# Side-chain edits in a nanobody against an AtuA-like ferredoxin-fold protein

Target sequence: MTTPATVQRIDALADVRAGDKGDTLIVAVLARDRAAYGLLERRLTEDVVAAHYGELITGPARRTCQPKLLAMVFELPGVLGGGVTGSPALDGHGKTLGYHLLSLEIRDV

Starting nanobody: QLQLVESGGGLVQAGGSMRLSCAASRNNKNYIIGWHRQAPGKQRELVAKIMEEYTLYADSVKGRFTISRDNTKNTVYLQMNSLKVEDTAVYYCAALDIYDFEYYWGQGTQVTVSS

This is the structural model for those sequences.
């Protein structure tokens, strides 16, 4: 008998809050507990998040972790300015683009 | 530079209540604010955190402690009910600025719960 890997959506592990810094989307990720934080630290990497935003991001994602608050913050360049493909800005506050992170799926293994 | 000042600590009997305040020197809407505590000989541990309306509590205090904020006073509160002797610690307020990633600490306030 094999145990399949469990897929977890970010919204099961954390809540998010968006900020803006020019055309850079700032997303604070607030883990729900220490176990969720540990999984996010291992799996919610800069490359995984950048891929999830696809053509909206115009440079590398940067992650800063604060384990004492069970939190991490992503800087996602260009997301608020739209992509080369003419992607529209979803709103001037970037909240919808921040909530996009909640739909990302990671493996809990 | 953000300044954090804790107040409200002191001596209280087990089963009692106490409210701590963390006053920030300026608007703290862009901060993740946490209350930590450190008992003698122990590591500092997160007790509760808040950002906007999102709150989180350590398992040891769930149902007994409530974190809240008053944005008009730039102040975060920790309401502590049903206090136990093991809640005795220095309580620290801390804040993470989500834009520049600076992490600020207050000086702490002693809470002593006597049986």
């Amino acid at each position: 008998m094999t145990t399949p890997a469990t897929v977890q959506r970010i919204d099961a592990l954390a809540d998010v809050r968006a900020g803006d810094k020019g055309d850079t989307l700032i997303v604070a990720v607030l883990a729900r507990d220490r176990a969720a934080y540990g999984l996010l630290e291992r799996r919610l990497t800069e490359d995984v998040v950048a891929a999830h935003y696809g053509e909206l991001i115009t440079g590398p994602a940067r992650r800063t972790c604060q384990p004492k608050l069970l939190a991490m913050v992503f800087e996602l360049p260009g997301v608020l300015g739209g992509g080369v493909t003419g992607s529209p800005a979803l709103d001037g506050h970037g909240k919808t683009l921040g909530y996009h992170l909640l739909s990302l799926e990671i493996r809990d293994v | 530079q953000l300044q954090l000042v804790e107040s409200g600590g002191g001596l209280v009997q087990a089963g009692g209540s106490m409210r701590l305040s963390c006053a920030a020197s300026r608007n703290n809407k862009n901060y993740i604010i946490g209350w930590h505590r450190q008992a003698p000989g122990k590591q500092r541990e997160l007790v509760a955190k808040i950002m906007e309306e999102y709150t989180l509590y350590a398992d040891s205090v769930k149902g007994r402690f409530t974190i809240s904020r008053d944005n008009t006073k730039n102040t975060v509160y920790l309401q502590m009910n049903s206090l136990k002797v093991e809640d005795t610690a220095v309580y620290y307020c801390a804040a993470l600025d989500i834009y520049d990633f600076e992490y600020y600490w207050g000086q702490g306030t002693q809470v002593t719960v006597s049986s």

The target is an AtuA-like ferredoxin-fold domain-containing protein from Actinomycetes. The site lies mostly on its strands, where nonpolar Ile26, Leu30 and Val73 sit among polar and charged residues such as Asp15, Arg17 and Gln66. The target also presents Lys68 and Leu69 on a helix and Arg32 on a loop.

Residues are numbered sequentially along each chain, without an antibody numbering scheme. All structures and outcomes here are computed, and none has been confirmed by experiment. Each variant is made from the running best and compared with it, beginning with the starting nanobody.

## 1. G34A

Gly34 in CDR1 only grazes target Leu69, so what does adding a methyl group do?

The edit is disfavored by the calculation and is dropped. Ala34 still only grazes Leu69, while binder Leu46 loses its packing against that residue. Even this small addition may disturb the local fit.

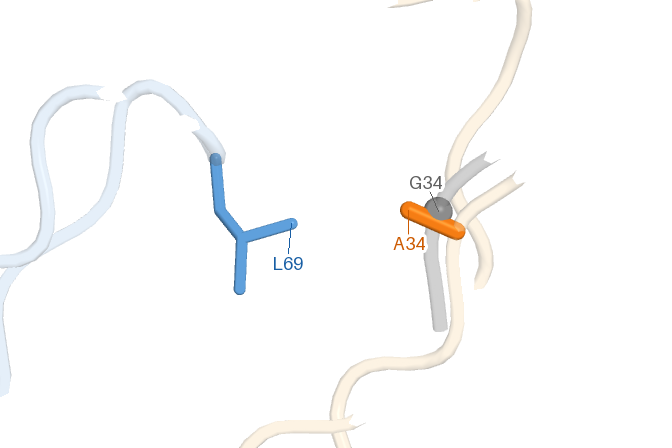
G34A beside target Leu69, with the old residue in gray, the new side chain in orange and the target in blue. Here and below, any dashes link polar atoms that lie close in one sampled model; some don't hold up in repeat predictions, and the text doesn't count them.

## 2. E53Q

Glu53 in CDR2 forms a salt bridge with target Arg17. Can a neutral glutamine stand in?

Predicted affinity falls sharply, and the nanobody can no longer be placed reliably on the target. Glutamine keeps nearly the same shape, so the lost negative charge is the likely cause.

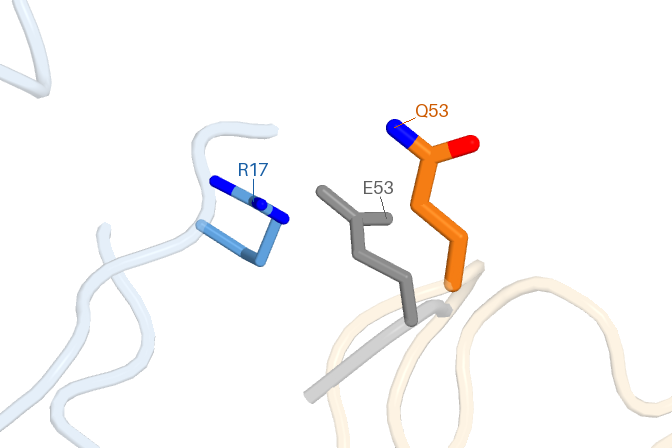
E53Q with target Arg17.

## 3. F101N

Phe101 in CDR3 rests against target Thr64, Val73 and Glu75. What happens with a small, polar asparagine?

The edit is predicted to be harmless but brings no gain, so Phe101 stays. Asn101 keeps the Thr64 contact and hydrogen-bonds to target Gln66 through both backbone and side chain. These bonds may make up for the lost ring packing.

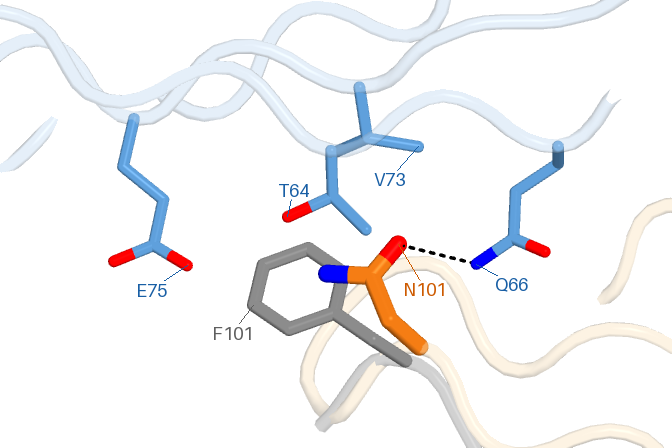
F101N with target Thr64, Gln66, Val73 and Glu75.

## 4. Y54R

Tyr54 in CDR2 lies against target Asp15 and Leu30. How does arginine fare there?

It is computed to be highly unfavorable, and no dependable binding arrangement emerges. Arginine could in principle pair with Asp15, but it probably covers Leu30 poorly and brings positive charge close to target Arg17.

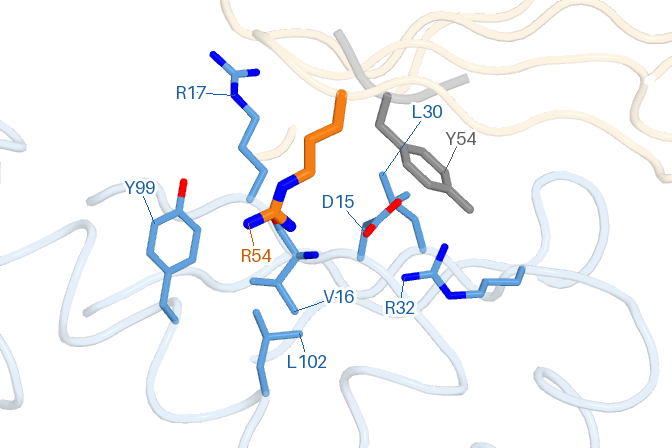
Y54R among target residues including Asp15, Arg17, Leu30 and Arg32.

## 5. Y103E

Tyr103 in CDR3 contacts target Gln66, Lys68 and Leu69. What does a glutamate do beside that lysine?

The calculation strongly disfavors it and leaves the nanobody's position uncertain. Glutamate may fit this spot poorly despite its complementary charge, though there are no reliable contacts to show why.

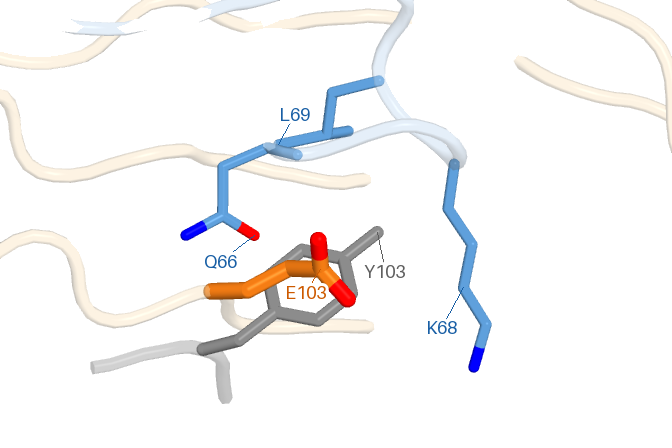
Y103E with target Gln66, Lys68 and Leu69.

## 6. E52Y

Glu52 in CDR2 lies along target Arg17 and forms a salt bridge with it. Can a tyrosine ring serve instead?

The edit is predicted to be very harmful, with no well-defined complex. Aromatic rings can stack on arginine, but here the added bulk or the lost charge seems to outweigh that possibility.

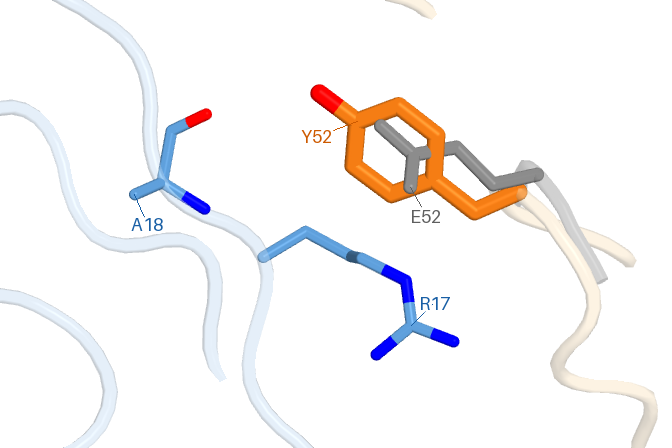
E52Y overlaid on the earlier design's pose, with target Arg17 and Ala18.

## 7. L96F

Leu96 in CDR3 touches target Gln66. What follows from enlarging it to phenylalanine?

Predicted affinity rises, and this variant becomes the running best. Phe96 keeps the Gln66 contact and also reaches target Leu69. The ring probably covers nonpolar surface that leucine leaves open.

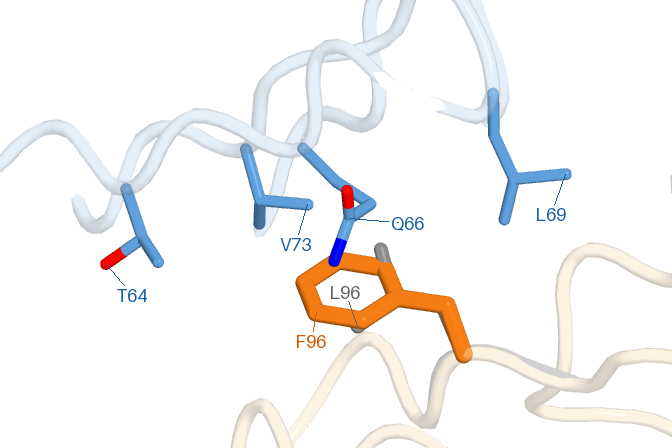
L96F with target Thr64, Gln66, Leu69 and Val73.

## 8. M51E

Met51 in CDR2 nestles against target Arg17 and Leu30. How is another acid near Arg17 received?

It is strongly disfavored by the calculation, which cannot settle on a binding mode. The likely trouble is burying a carboxylate against nonpolar Leu30, with binder Glu52 and Glu53 already next door.

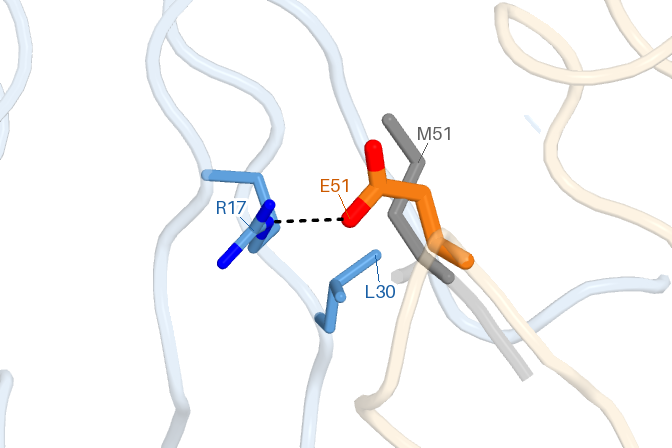
M51E with target Arg17 and Leu30.

## 9. Y103D

With Phe96 in place, binder Tyr103 still meets target Gln66, Lys68 and Leu69. What does aspartate do here?

Predicted affinity is essentially unchanged, and Tyr103 is kept. Asp103 gives up Leu69, but hydrogen-bonds to Gln66 and lies against Lys68 in a salt bridge, apparently an even trade. The contrast with Y103E could reflect side-chain length or the different residue at binder position 96.

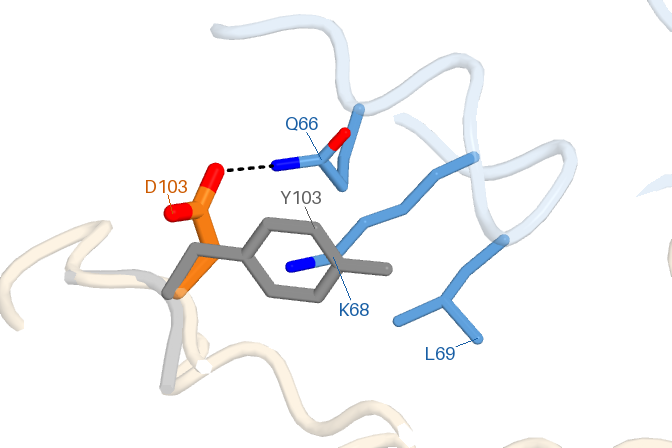
Y103D with target Gln66, Lys68 and Leu69.

## 10. Y103W

What if the same Tyr103, against target Gln66, Lys68 and Leu69, grows into tryptophan?

The edit is computed to be very unfavorable. Trp103 holds Gln66 and Leu69 but loses Lys68. Binder His36 and Lys49 lose their hydrogen bonds to the target backbone at Lys68 and Ala31 respectively, and binder Leu46 parts from target Leu70.

Binder Lys49 gains packing with target Leu69, as does binder Leu56 with target Leu70. The larger ring appears to shift the interface at a cost that these contacts do not repay.

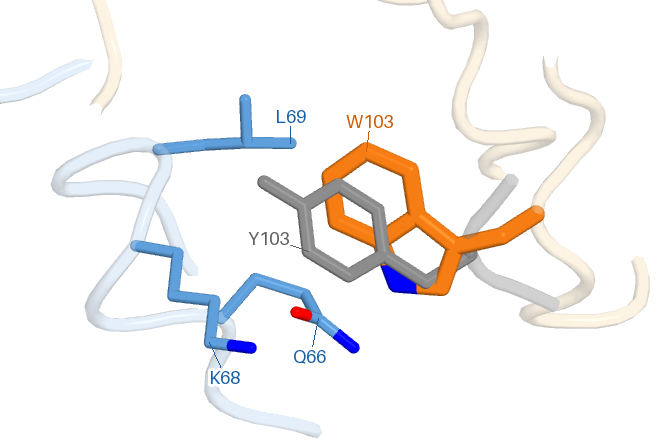
Y103W with target Gln66, Lys68 and Leu69.

## 11. I32P

Ile32 in CDR1 sits against target Leu30 and Leu69. Can proline fill that role?

Predicted affinity falls steeply, and the modelled complex is unreliable. Proline has less reach, restricts the backbone and lacks an amide hydrogen, so it may spoil both the packing and the shape of CDR1.

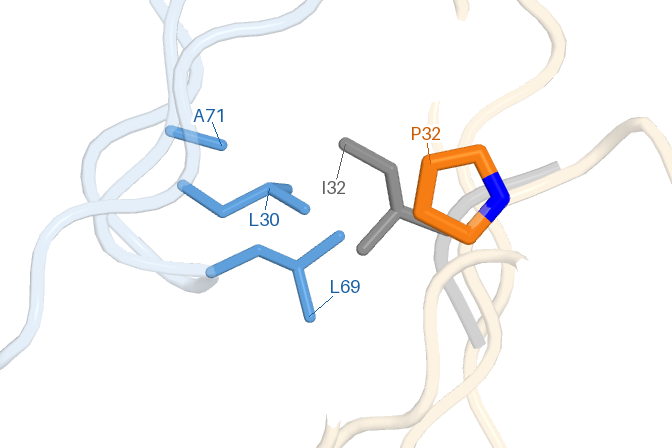
I32P overlaid on the earlier design's pose, with target Leu30, Leu69 and Ala71.

## 12. G34M

Binder Gly34 makes only glancing contact with target Leu69. What about a long, flexible methionine?

It is predicted to be very harmful, and the nanobody finds no clear seat on the target. Together with G34A, this suggests there is little room for a side chain here.

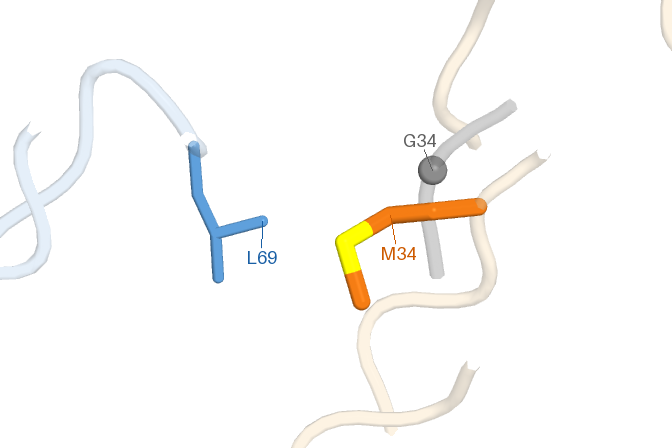
G34M with target Leu69.

## 13. E53R, I98H, F101I and Y103T

Binder Glu53 pairs with target Arg17. In CDR3, Ile98 touches target Ile26 and Val73, Phe101 touches target Thr64, Val73 and Glu75, and Tyr103 touches target Gln66, Lys68 and Leu69. What comes of reversing the charge at 53 while reshaping CDR3?

The calculation heavily disfavors the combination and gives no trustworthy placement. Repulsion between binder Arg53 and target Arg17 is plausible, as is poorer CDR3 packing, but the edits' effects cannot be separated.

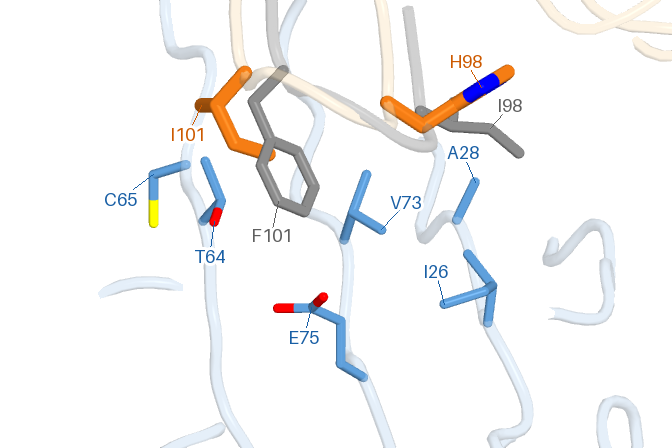
I98H and F101I overlaid on the earlier design's pose, with target residues including Ile26, Thr64, Val73 and Glu75.

## 14. L56N

Leu56 in CDR2 leans on Arg32 in a target loop. How does asparagine, polar and of similar size, compare?

The edit is favored by the calculation and joins Phe96 in the running best. Asn56 still lies against Arg32 and adds a hydrogen bond to its backbone. An amide probably suits this polar spot better than a hydrocarbon does.

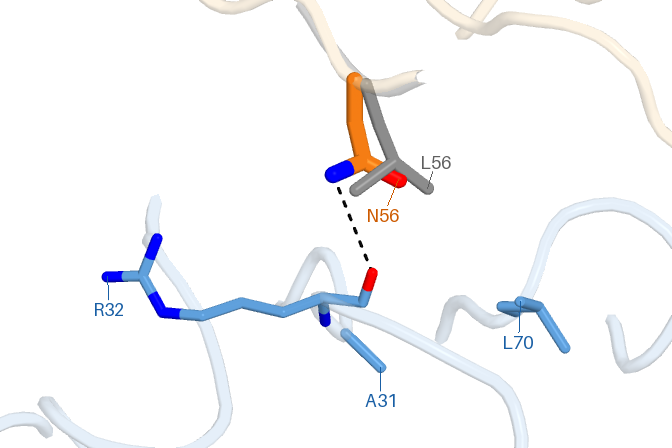
L56N with target Ala31, Arg32 and Leu70.

## 15. N56Y, F96E, I98L and Y103I

Binder Asn56 hydrogen-bonds to target Arg32. In CDR3, Phe96 covers target Gln66 and Leu69, Ile98 meets target Ile26 and Val73, and Tyr103 meets target Gln66, Lys68 and Leu69. What happens when all four change?

The set is computed to be highly unfavorable, with the binding geometry left unresolved. It removes two side chains favored earlier and puts a charge near Leu69. Either could contribute, but no single edit can be blamed.

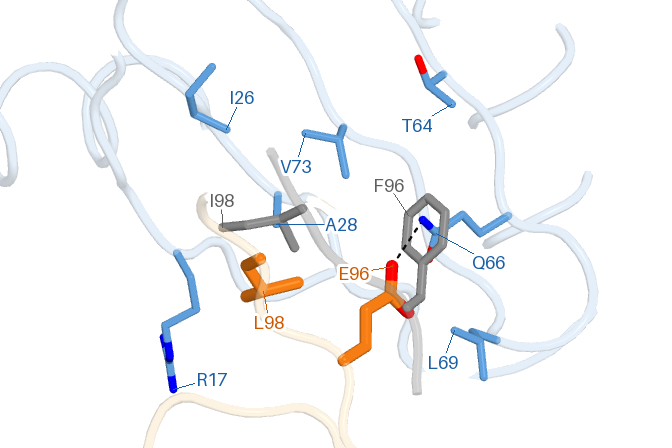
I98L and F96E with target residues including Ile26, Gln66, Leu69 and Val73.

## 16. I33V, M51L, E53D and F96W

Ile33 in CDR1 has no steady contact with the target. Binder Met51 lies against target Arg17 and Leu30, binder Glu53 now only brushes Arg17, and binder Phe96 covers target Gln66 and Leu69. What do four conservative edits do together?

Predicted affinity rises, and all four pass into the running best. Trp96 keeps Gln66 and Leu69 and extends over target Thr64, Cys65, Ala71, Met72 and Val73. Asp53 forms a salt bridge with Arg17, Leu51 keeps methionine's partners, and Val33 still makes no steady contact. Binder Ile98 trades target Ile26 for Ala28, and binder Tyr99 loses its packing against target Asp20.

The broad tryptophan footprint and the salt bridge are plausible reasons for the gain, though neither edit is tested alone.

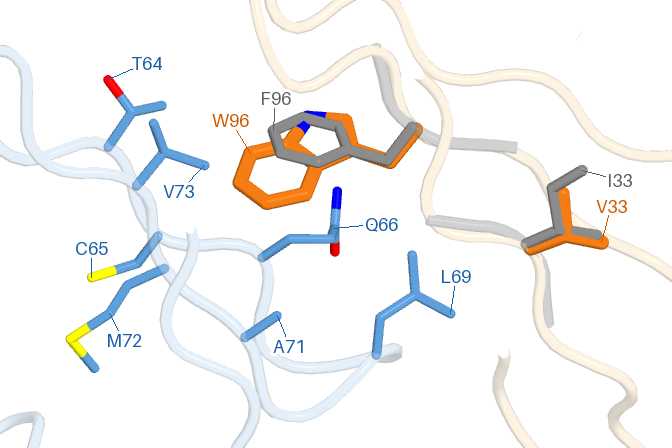
F96W and I33V with target residues including Thr64, Gln66, Leu69, Met72 and Val73.

## 17. I32V, K49D, Y54R and I98V

Lys49 in CDR2 touches target Leu30 and hydrogen-bonds to the target backbone at Ala31, Leu69 and Leu70. Binder Ile32 meets target Leu30 and Leu69, binder Tyr54 meets target Asp15 and Leu30, and binder Ile98 meets target Ala28 and Val73. What results from trimming both isoleucines and altering the charges at 49 and 54?

The combination is predicted to be very harmful, yields no credible complex and is dropped. Y54R was already strongly disfavored alone and may be enough to explain this. A charged aspartate also cannot donate lysine's hydrogen bonds to backbone carbonyls.

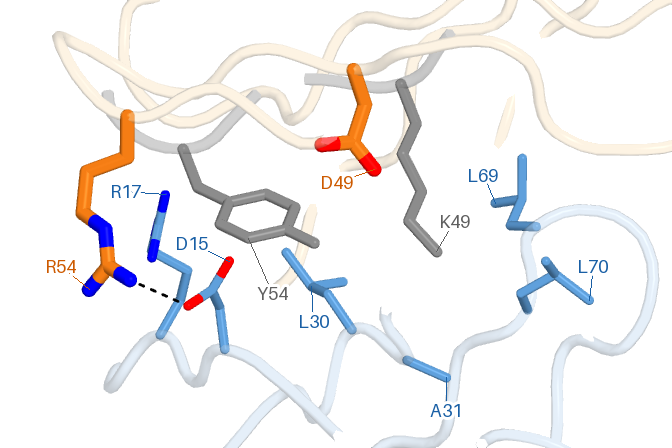
Y54R and K49D with target Asp15, Arg17, Leu30, Ala31, Leu69 and Leu70.

## What does this target want from a binder?

The overall best is variant 16, whose predicted affinity is far above the start's and whose interface is modelled with confidence. Relative to the start, it carries I33V, M51L, E53D, L56N and L96W.

Final nanobody: QLQLVESGGGLVQAGGSMRLSCAASRNNKNYIVGWHRQAPGKQRELVAKILEDYTNYADSVKGRFTISRDNTKNTVYLQMNSLKVEDTAVYYCAAWDIYDFEYYWGQGTQVTVSS

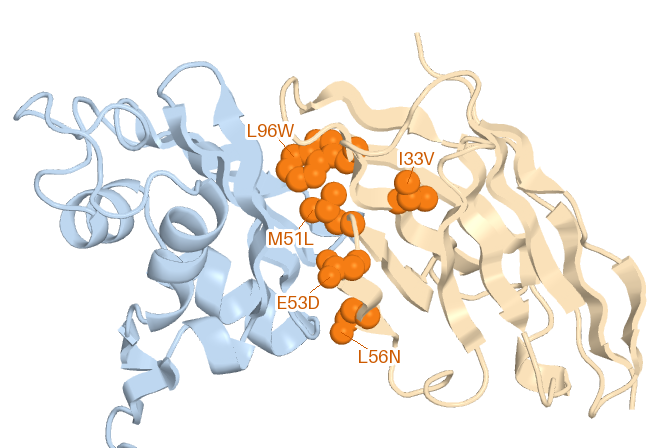
The whole final complex, with the target in pale blue, the binder in pale orange and side chains that differ from the start as orange spheres.

The predictions favor a large aromatic at binder position 96, over target Gln66 and Leu69. Phenylalanine is favored on its own, and tryptophan as part of a group. They also favor covering target Leu30 with binder Ile32, Tyr54 and a methionine or leucine at 51. Binder Ile98 and Tyr99 extend the packing to target Ala28, Val73 and Ile26, though neither is edited alone.

Among polar contacts, the predictions favor acids at binder positions 52 and 53, facing target Arg17, and asparagine at 56, reaching the backbone of target Arg32. Binder His36, Lys49 and Tyr99 supply further hydrogen bonds to the target backbone. Asparagine at binder position 101 and aspartate at 103 are each tolerated without predicted gain.

The calculation argues against adding a side chain at binder position 34, proline at 32, an acid at 51, losing either acid at 52 or 53, arginine at 54, and glutamate or tryptophan at 103. A nearby opposite charge on the target is not enough to make a charged edit favorable in these predictions, probably because the side chain must also fit the surface around it.